# Antibody Fv variants against a Bacteroides RelE/ParE family toxin

The target was a type II toxin-antitoxin system RelE/ParE family toxin from Bacteroides.

Target sequence: MARLKIVWTETATIVLRRILTFYRVRNGNSKYSRSIYTMINDVLKLVAKYPYIYKATSVPNIRVFHCDYFKVYYRVLEEYILVEAIFDTRQDPDKAPF

Starting Fv, with the heavy (H:) and light (L:) chains each numbered sequentially: VH: EVQLVQSGAEVKKPGSSVKVSCKASGGSFSDSFLSWVRQAPGQGLEWMGAIAPDQGIINYAQKFQGRVTITADESTSTAYMELSSLRSEDTAVYYCARFNTYSSGLAYWGQGTLVTVSS VL: NFMLTQPHSVSESPGKTVTISCTRSSGSIYDNYVQWYQQRPGSAPTTVIYEDNKRPSGVPDRFSGSIDSSSNSASLTISGLKTEDEADYYCQSDSNSFLGEVFGGGTKLTVL

In silico complex, binder last:
């Protein structure tokens, strides 16, 4: 079974950088930021081979997984996985993108 | 049909280690996740960790971090769970379980391996 | 992390219907698929429901699963109870850790 490529939307990339920068600055070190980055990428490696392993959203091709406080939404496309959004679950759930 | 066959029961002394094997047949070993779950006498199911062998990805429950080691040998379709520094409260039946690639929750369970830790 | 809470025991007569609840302590029950396992005495668990409400091949249609967001719970419903349904039942969901699993505490079903 071939692995799909992982592609990030501009929006998801900006949100990820904001999350990583926030914790780097708040903590005065990179430990948590690296942990979150590593966890998200490890799950995306799994998703690249098993696109449907995590639960579907109400939108059929969009699935979601959790990393710590964050939901990561991805779309399954014919040749790649598109990371659509990252949502901080500590925010109002009505603001979730999917 | 997927089958998981585990190694036989073991009696261990406190402070020692145990290594339980889980051999898979039917379906592809490389396309599955293998979880280890234990059950102390009269108690519920407790997740210990899992491996995705073809990805080389492993995750352990925090309770067992540092004492558990999960490995796999794709050439023999066998997964292993090793638990070190055994205590009497580690007496349990240890199960392996296999997911297919289409459902994270659809698992086939091994028959279980009783590990008794006696002083 | 979250917990899944089940009643310790339920009982009902043959031919009747029983429902076993599985309540999630934090986050939405809807966020992760719920599985249900049956464990008869002396045996390994077997899957009776996966992906909230799906039955594996060979599981009778009298077993059904459902999700209720308002109570933040999953339910296993067994209709037409038979004496062979007497077992322990566990719910399970993925945890916040990847590859991680959370089990409910288990429910002993007695068929009187």
């Amino acid at each position: 079974m071939a692995r799909l490529k992982i592609v990030w939307t501009e929006t998801a990339t900006i949100v990820l950088r904001r999350i990583l920068t926030f914790y780097r600055v708040r903590n005065g070190n990179s430990k948590y930021s690296r942990s979150i980055y590593t966890m998200i990428n490890d799950v995306l490696k799994l998703v690249a081979k098993y696109p449907y392993i995590y639960k579907a959203t109400s939108v059929p091709n969009i699935r979601v997984f959790h990393c710590d406080y964050f939901k990561v939404y991805y779309r399954v496309l014919e040749e790649y996985i598109l990371v659509e959004a990252i949502f901080d679950t500590r925010q109002d759930p009505d603001k979730a993108p999917f | 049909e997927v089958q998981l066959v585990q190694s036989g029961a073991e009696v261990k002394k406190p402070g020692s280690s145990v290594k339980v094997s889980c051999k898979a047949s039917g379906g592809s070993f490389s396309d599955s996740f293998l979880s280890w779950v234990r059950q102390a006498p009269g108690q519920g199911l407790e997740w210990m960790g899992a491996i995705a062998p073809d990805q080389g990805i492993i995750n352990y429950a925090q309770k067992f971090q540092g004492r558990v080691t999960i490995t796999a040998d794709e050439s023999t379709s066998t997964a292993y769970m090793e638990l070190s520094s055994l205590r009497s409260e580690d007496t349990a039946v240890y199960y392996c379980a296999r997911f297919n690639t289409y459902s994270s929750g659809l698992a086939y369970w091994g028959q279980g391996t009783l590990v008794t830790v006696s002083s | 992390n979250f917990m899944l809470t089940q009643p310790h025991s339920v009982s009902e007569s043959p031919g009747k219907t029983v429902t076993i609840s599985c309540t999630r302590s934090s986050g939405s029950i809807y966020d992760n698929y719920v599985q249900w396992y049956q464990q008869r005495p002396g045996s390994a668990p077997t899957t009776v429901i996966y992906e909230d409400n799906k039955r594996p091949s060979g599981v009778p249609d009298r077993f059904s699963g459902s999700i209720d967001s308002s109570s933040n719970s999953a339910s296993l419903t067994i209709s037409g109870l038979k004496t062979e349904d007497e077992a322990d039942y566990y719910c399970q969901s993925d945890s916040n850790s990847f590859l991680g699993e959370v089990f409910g505490g288990g429910t002993k079903l007695t068929v009187l």

All structures and binding changes were computed rather than measured, with each outcome reflecting how a structure prediction model rated that variant's interface.

## Trial 1. L:p.Tyr33Pro and L:p.Phe98Met

Together, L:p.Tyr33Pro in CDR-L1 and L:p.Phe98Met in CDR-L3 scored below the starting design, which remained the current lead. Neither Fv could be placed reliably on the toxin, so there were no contacts to compare. Both mutations removed an aromatic ring, and proline also constrained the backbone, but their effects could not be separated.

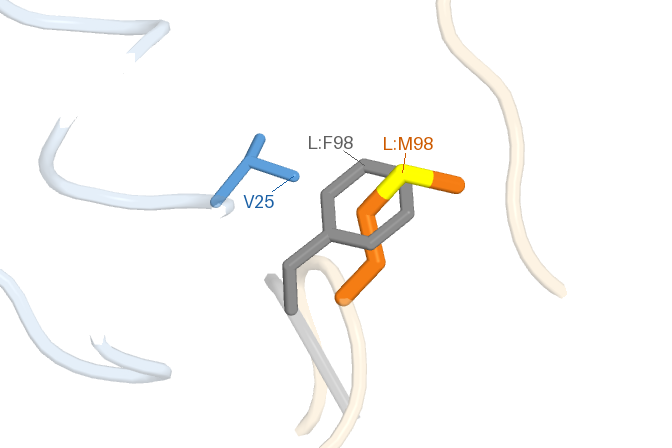
L:p.Phe98Met near target Val25, with the old binder laid onto the new pose, the old side chain in gray, the new one in orange and the target in blue. These views use one predicted model apiece and draw its polar contacts as dashes; the text goes by what most predictions agree on, which may be fewer bonds.

## Trial 2. H:p.Thr101Asp and L:p.Leu99Phe

The pairing of H:p.Thr101Asp in CDR-H3 with L:p.Leu99Phe in CDR-L3 was predicted to impair binding. One mutation added a negative charge and the other added bulk. With the pose uncertain before and after, either could have been responsible, and both were dropped.

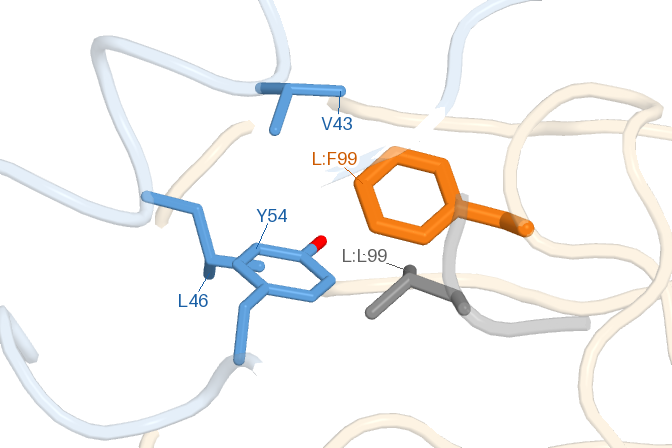
L:p.Leu99Phe with target Val43, Leu46 and Tyr54.

## Trial 3. L:p.Asp31Glu

With L:p.Asp31Glu in CDR-L1, the modelled interface deteriorated. Glutamate kept the charge and extended it by one methylene, which hinted that side-chain length mattered here. There was no dependable pose to check that against, and the aspartate stayed.

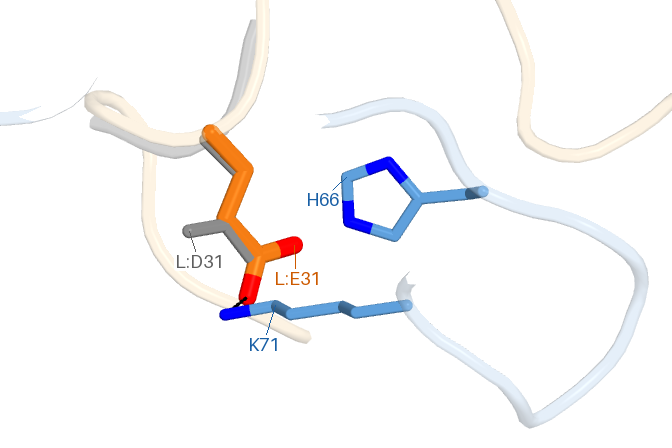
L:p.Asp31Glu with target His66 and Lys71.

## Trial 4. H:p.Gln55Gly

The CDR-H2 mutation H:p.Gln55Gly scored below the current lead and was set aside. Removing the side chain may have loosened the loop or taken away useful surface, although the docking was too uncertain to tell.

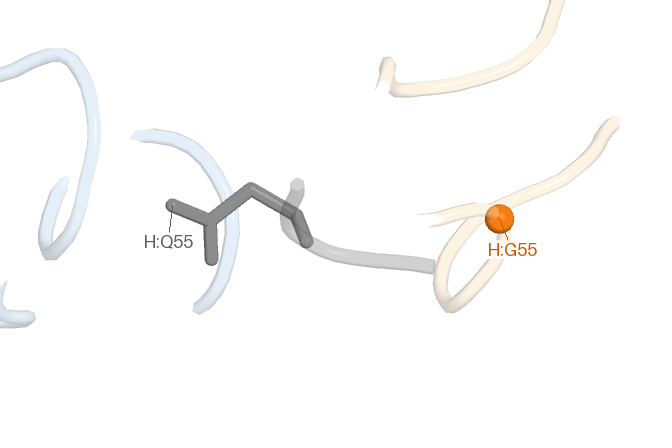
H:p.Gln55Gly, with the old binder laid onto the new pose and no target residue near enough to draw.

## Trial 5. L:p.Asp31Arg

Reversing a CDR-L1 charge with L:p.Asp31Arg was predicted to impair binding. Again no trustworthy contacts were available. Since both a longer acid and a long base had fallen short, the position seemed to prefer the compact aspartate, which was retained.

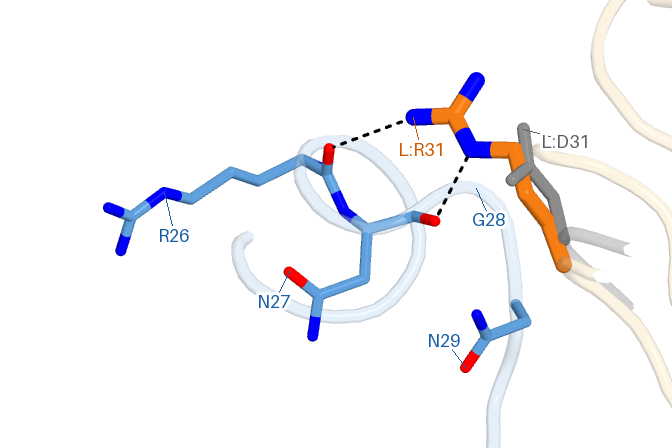
L:p.Asp31Arg near target Arg26, Asn27, Gly28 and Asn29, with the old binder laid onto the new pose.

## Trial 6. H:p.Asp54Gly

The modelled interface deteriorated when H:p.Asp54Gly was introduced into CDR-H2. The loop lost a carboxylate and gained backbone freedom, but neither design adopted a pose firm enough to show which mattered. The starting design was still the current lead.

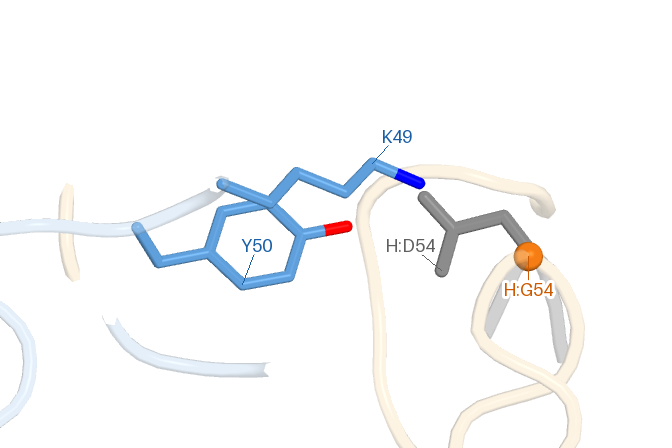
H:p.Asp54Gly with target Lys49 and Tyr50.

## Trial 7. L:p.Asn32Tyr

L:p.Asn32Tyr, in CDR-L1, scored above the starting design, and this variant became the current lead. Whereas the asparagine version had no well-defined placement, the Fv now settled onto the toxin with L:Tyr32 against target His66. An aromatic ring offers a histidine much more packing surface than a small amide does, and this probably helped to anchor the loop.

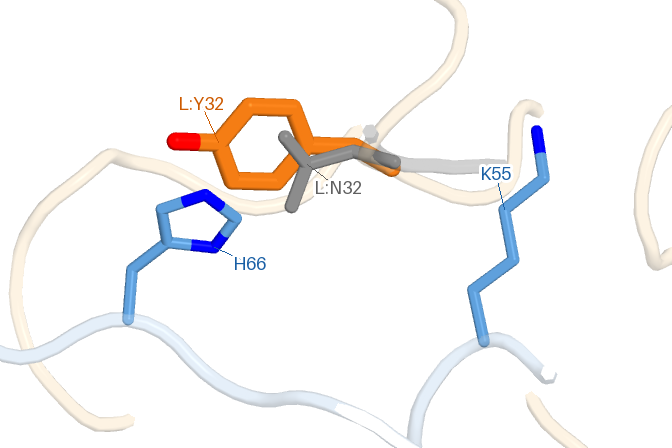
L:p.Asn32Tyr with target Lys55 and His66.

## Trial 8. H:p.Asp31Ile

In CDR-H1, H:p.Asp31Ile was predicted to impair binding severely. In the current lead, H:Asp31 lay against target Lys49 and formed a salt bridge with it. It also hydrogen-bonded to the backbone of target Met1, while its own backbone bonded to target Tyr50.

With isoleucine, the Fv no longer docked convincingly. A hydrocarbon side chain can neither pair with a lysine's charge nor accept a hydrogen bond, which was the likely cause. The aspartate was kept.

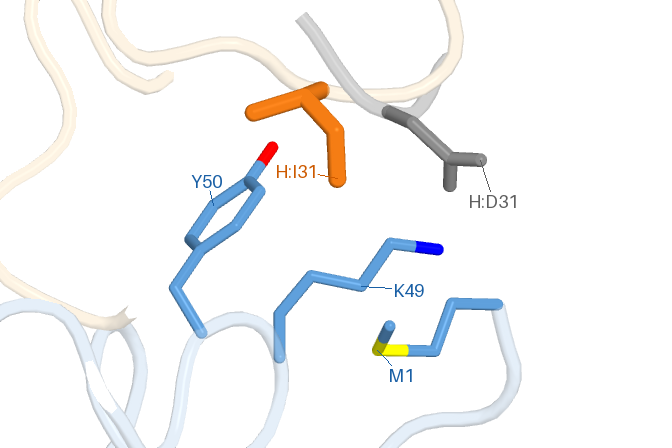
H:p.Asp31Ile laid onto the earlier design's pose, with target Met1, Lys49 and Tyr50.

## Trial 9. H:p.Asp31Tyr and L:p.Asp31Arg

The variant carrying H:p.Asp31Tyr and L:p.Asp31Arg scored far below the current lead and was discarded. H:Asp31 in CDR-H1 had paired with target Lys49, while L:Asp31 in CDR-L1 had rested on target His66 and formed a salt bridge with target Lys71. Without these acids the pose became unreliable.

Tyrosine could not replace the heavy-chain charge, and arginine would have brought a positive charge toward target Lys71. Each position had already suffered from a single mutation, so both may have contributed, in unknown proportions.

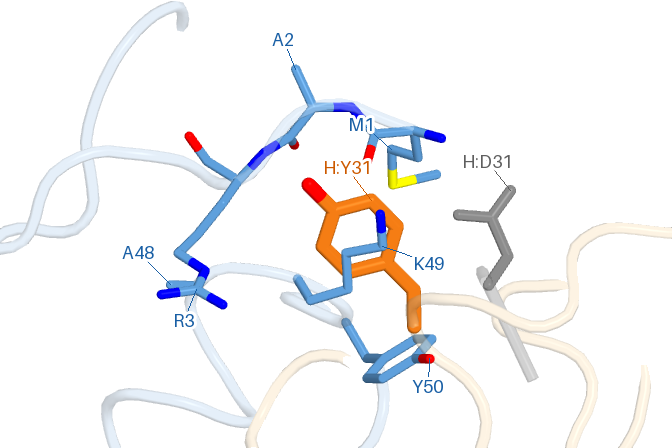
H:p.Asp31Tyr laid onto the earlier design's pose, among target residues including Met1, Arg3, Lys49 and Tyr50.

## Trial 10. L:p.Phe98Pro

With L:p.Phe98Pro in CDR-L3, the modelled interface improved greatly, and the mutation joined L:p.Asn32Tyr in the current lead. Proline lay against the same helical target residues as phenylalanine had: Met39, Asp42 and Val43. The differences appeared in the heavy chain, where H:Gln55 came into contact with target Lys45 and Leu46, and H:Ser104 replaced H:Phe99 against target Ile53.

The local contacts therefore did not explain the gain. My reading was that the smaller, more rigid proline shaped CDR-L3 to the helix and allowed the whole Fv to seat more favorably.

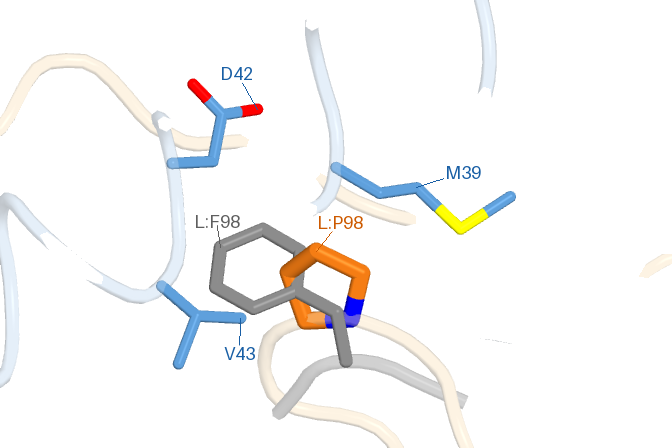
L:p.Phe98Pro with target Met39, Asp42 and Val43.

## Trial 11. H:p.Gln55Ile

H:p.Gln55Ile in CDR-H2 scored about level with the current lead and was not adopted. Glutamine had touched target Lys45 and Leu46. Isoleucine kept those neighbors and also reached target Lys49 and Tyr50, and the backbone of H:Ser30 gained a hydrogen bond to that same Lys49.

A nonpolar side chain appeared compatible with this patch of leucine, tyrosine and aliphatic lysine stems. Even so, broader contact did not translate into better predicted binding.

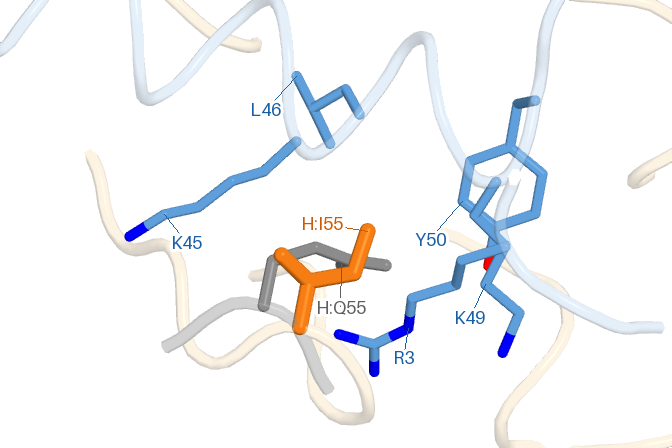
H:p.Gln55Ile with target Arg3, Lys45, Leu46, Lys49 and Tyr50.

## Trial 12. H:p.Ile57Asn

Further along CDR-H2, H:p.Ile57Asn made the modelled interface deteriorate sharply. Isoleucine had packed against target Asp42 and Leu46. Asparagine still touched that leucine and made a hydrogen bond to the backbone of target Asp42. Its neighbors lost ground, however: H:Asp54 gave up its backbone hydrogen bond to target Arg3, and H:Gln55 came away from target Lys45 and Leu46.

The isoleucine, which was retained, seemed to hold the loop against the helix through hydrophobic packing that a new polar bond could not replace.

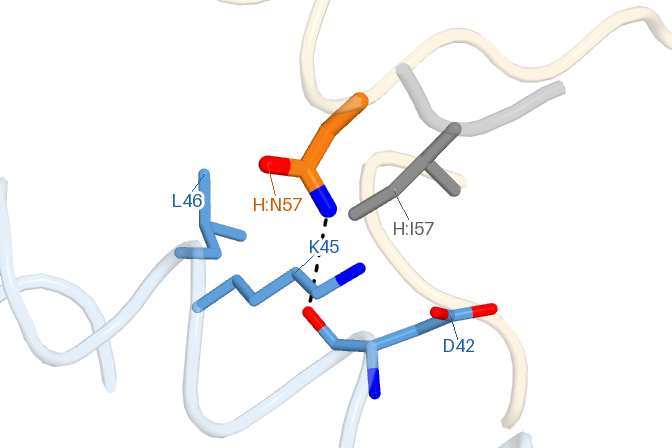
H:p.Ile57Asn with target Asp42, Lys45 and Leu46.

## Trial 13. L:p.Asp52Tyr

The CDR-L2 mutation L:p.Asp52Tyr was predicted to impair binding greatly. L:Asp52 had formed a salt bridge with Lys55 in a target loop, and the tyrosine variant could not be positioned with any certainty. Loss of the charge pair was the simplest explanation, though the bulky ring may also have been hard to accommodate. The current lead was unchanged.

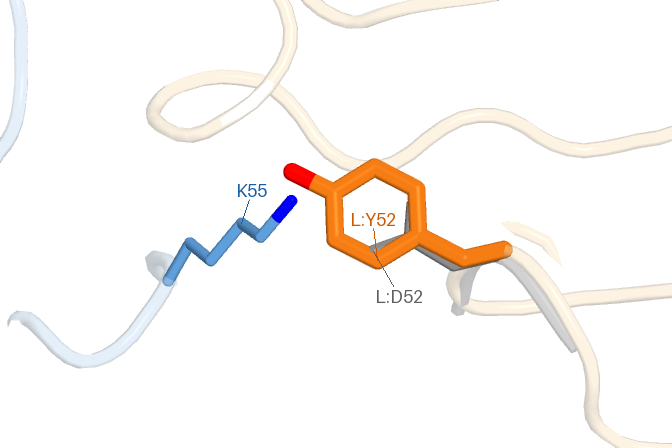
L:p.Asp52Tyr laid onto the earlier design's pose, with target Lys55.

## Trial 14. L:p.Asn96Arg

L:p.Asn96Arg in CDR-L3 scored far below the current lead and went no further. Asparagine had nestled against target His66 and Asp68, with a main-chain to main-chain hydrogen bond to the latter. Arginine might have been expected to pair with that aspartate, yet the variant had no reliable binding mode. The close backbone approach may have left too little room, or the added positive charge may have suited this lysine-rich face poorly.

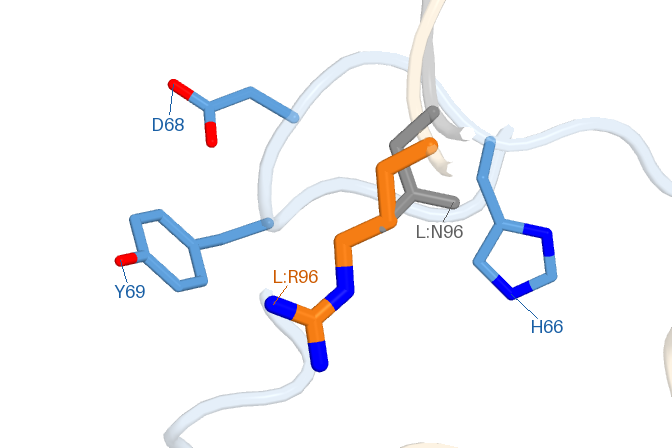
L:p.Asn96Arg with target His66, Asp68 and Tyr69.

## Trial 15. L:p.Ile29Val

Predicted binding was essentially unchanged by L:p.Ile29Val in CDR-L1. Isoleucine had only grazed target Lys55, and valine formed a hydrogen bond to that residue through its backbone. The side chain apparently contributed little to the interface, so trimming it by one carbon made no clear difference. The current lead kept isoleucine.

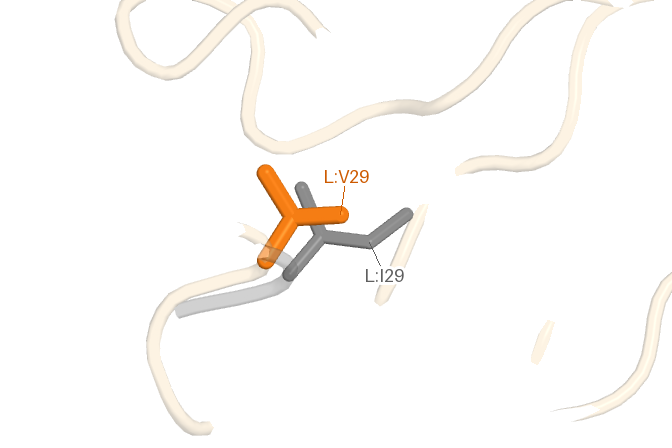
L:p.Ile29Val, with no target residue near enough to draw.

## Trial 16. H:p.Phe33Leu and H:p.Gln55Ile

Combining H:p.Phe33Leu in CDR-H1 with H:p.Gln55Ile in CDR-H2 was predicted to improve binding, and both entered the current lead. H:Phe33 had pressed against target Leu46, Tyr50 and Ile53, whereas leucine made no consistent contact with the toxin. H:Ile55 again extended the glutamine's footprint from target Lys45 and Leu46 to Lys49 and Tyr50. In the light chain, L:Asn96 gained a hydrogen bond to the backbone of target Asp68.

Because H:p.Gln55Ile alone had been neutral in trial 11, the gain appeared to require H:p.Phe33Leu, either by itself or in concert with the isoleucine. Removing the ring may have eased crowding around target Leu46 and Tyr50, but the contacts did not establish this.

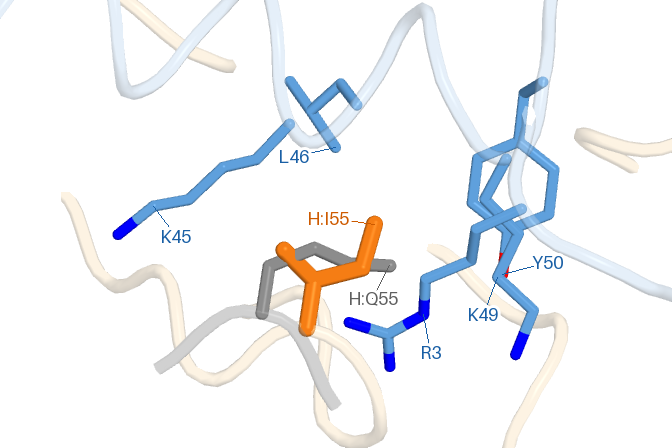
H:p.Gln55Ile beside target Arg3, Lys45, Leu46, Lys49 and Tyr50.

## The final design

The variant from trial 16 ranked highest overall and scored far above the starting design. It carried H:p.Phe33Leu, H:p.Gln55Ile, L:p.Asn32Tyr and L:p.Phe98Pro, and its interface was predicted with confidence.

Final Fv: VH: EVQLVQSGAEVKKPGSSVKVSCKASGGSFSDSLLSWVRQAPGQGLEWMGAIAPDIGIINYAQKFQGRVTITADESTSTAYMELSSLRSEDTAVYYCARFNTYSSGLAYWGQGTLVTVSS VL: NFMLTQPHSVSESPGKTVTISCTRSSGSIYDYYVQWYQQRPGSAPTTVIYEDNKRPSGVPDRFSGSIDSSSNSASLTISGLKTEDEADYYCQSDSNSPLGEVFGGGTKLTVL

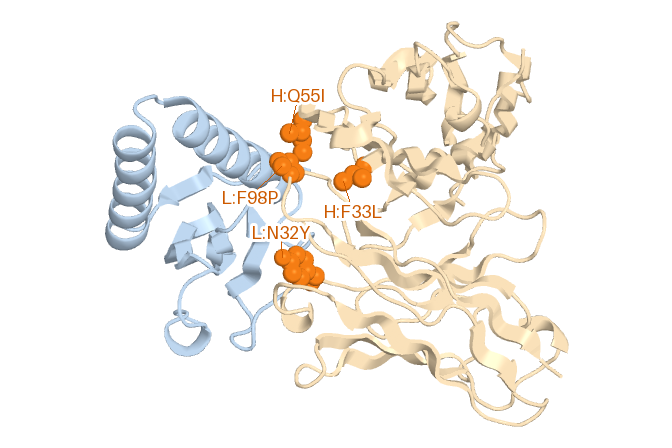
The whole final complex, with the target in pale blue, the binder in pale orange and the side chains that differ from the start as orange spheres.

## What this target wanted from a binder

The predictions favored short acidic side chains opposite the toxin's basic residues. In the final model, H:Asp31 paired with target Lys49, H:Asp54 with target Arg3 and Lys49, L:Asp31 with target Lys71, and L:Asp52 with target Lys55. Every variant that replaced one of these aspartates scored lower, even with glutamate in place of L:Asp31.

Along the target helix from Met39 to Lys49, they favored compact nonpolar residues. L:Pro98 and H:Ile57 had the clearest support, with L:Leu99 and H:Ile55 packing alongside them. At heavy-chain position 33, leucine was preferred to phenylalanine, at least when H:Ile55 was present.

Around target His66, the models favored the aromatic L:Tyr32, which in the final design both packed against the histidine and hydrogen-bonded to it, and the small polar L:Asn96, which bonded to the backbone of target Asp68. H:Thr101 covered target Tyr50 and Ile53, and L:Tyr33 covered target Tyr54 and Lys55, although neither position was mutated alone.

The predictions argued against removing the interface aspartates, putting arginine in place of L:Asp31 or L:Asn96, introducing glycine at heavy-chain positions 54 or 55, and trading the hydrophobic packing of H:Ile57 for a hydrogen bond.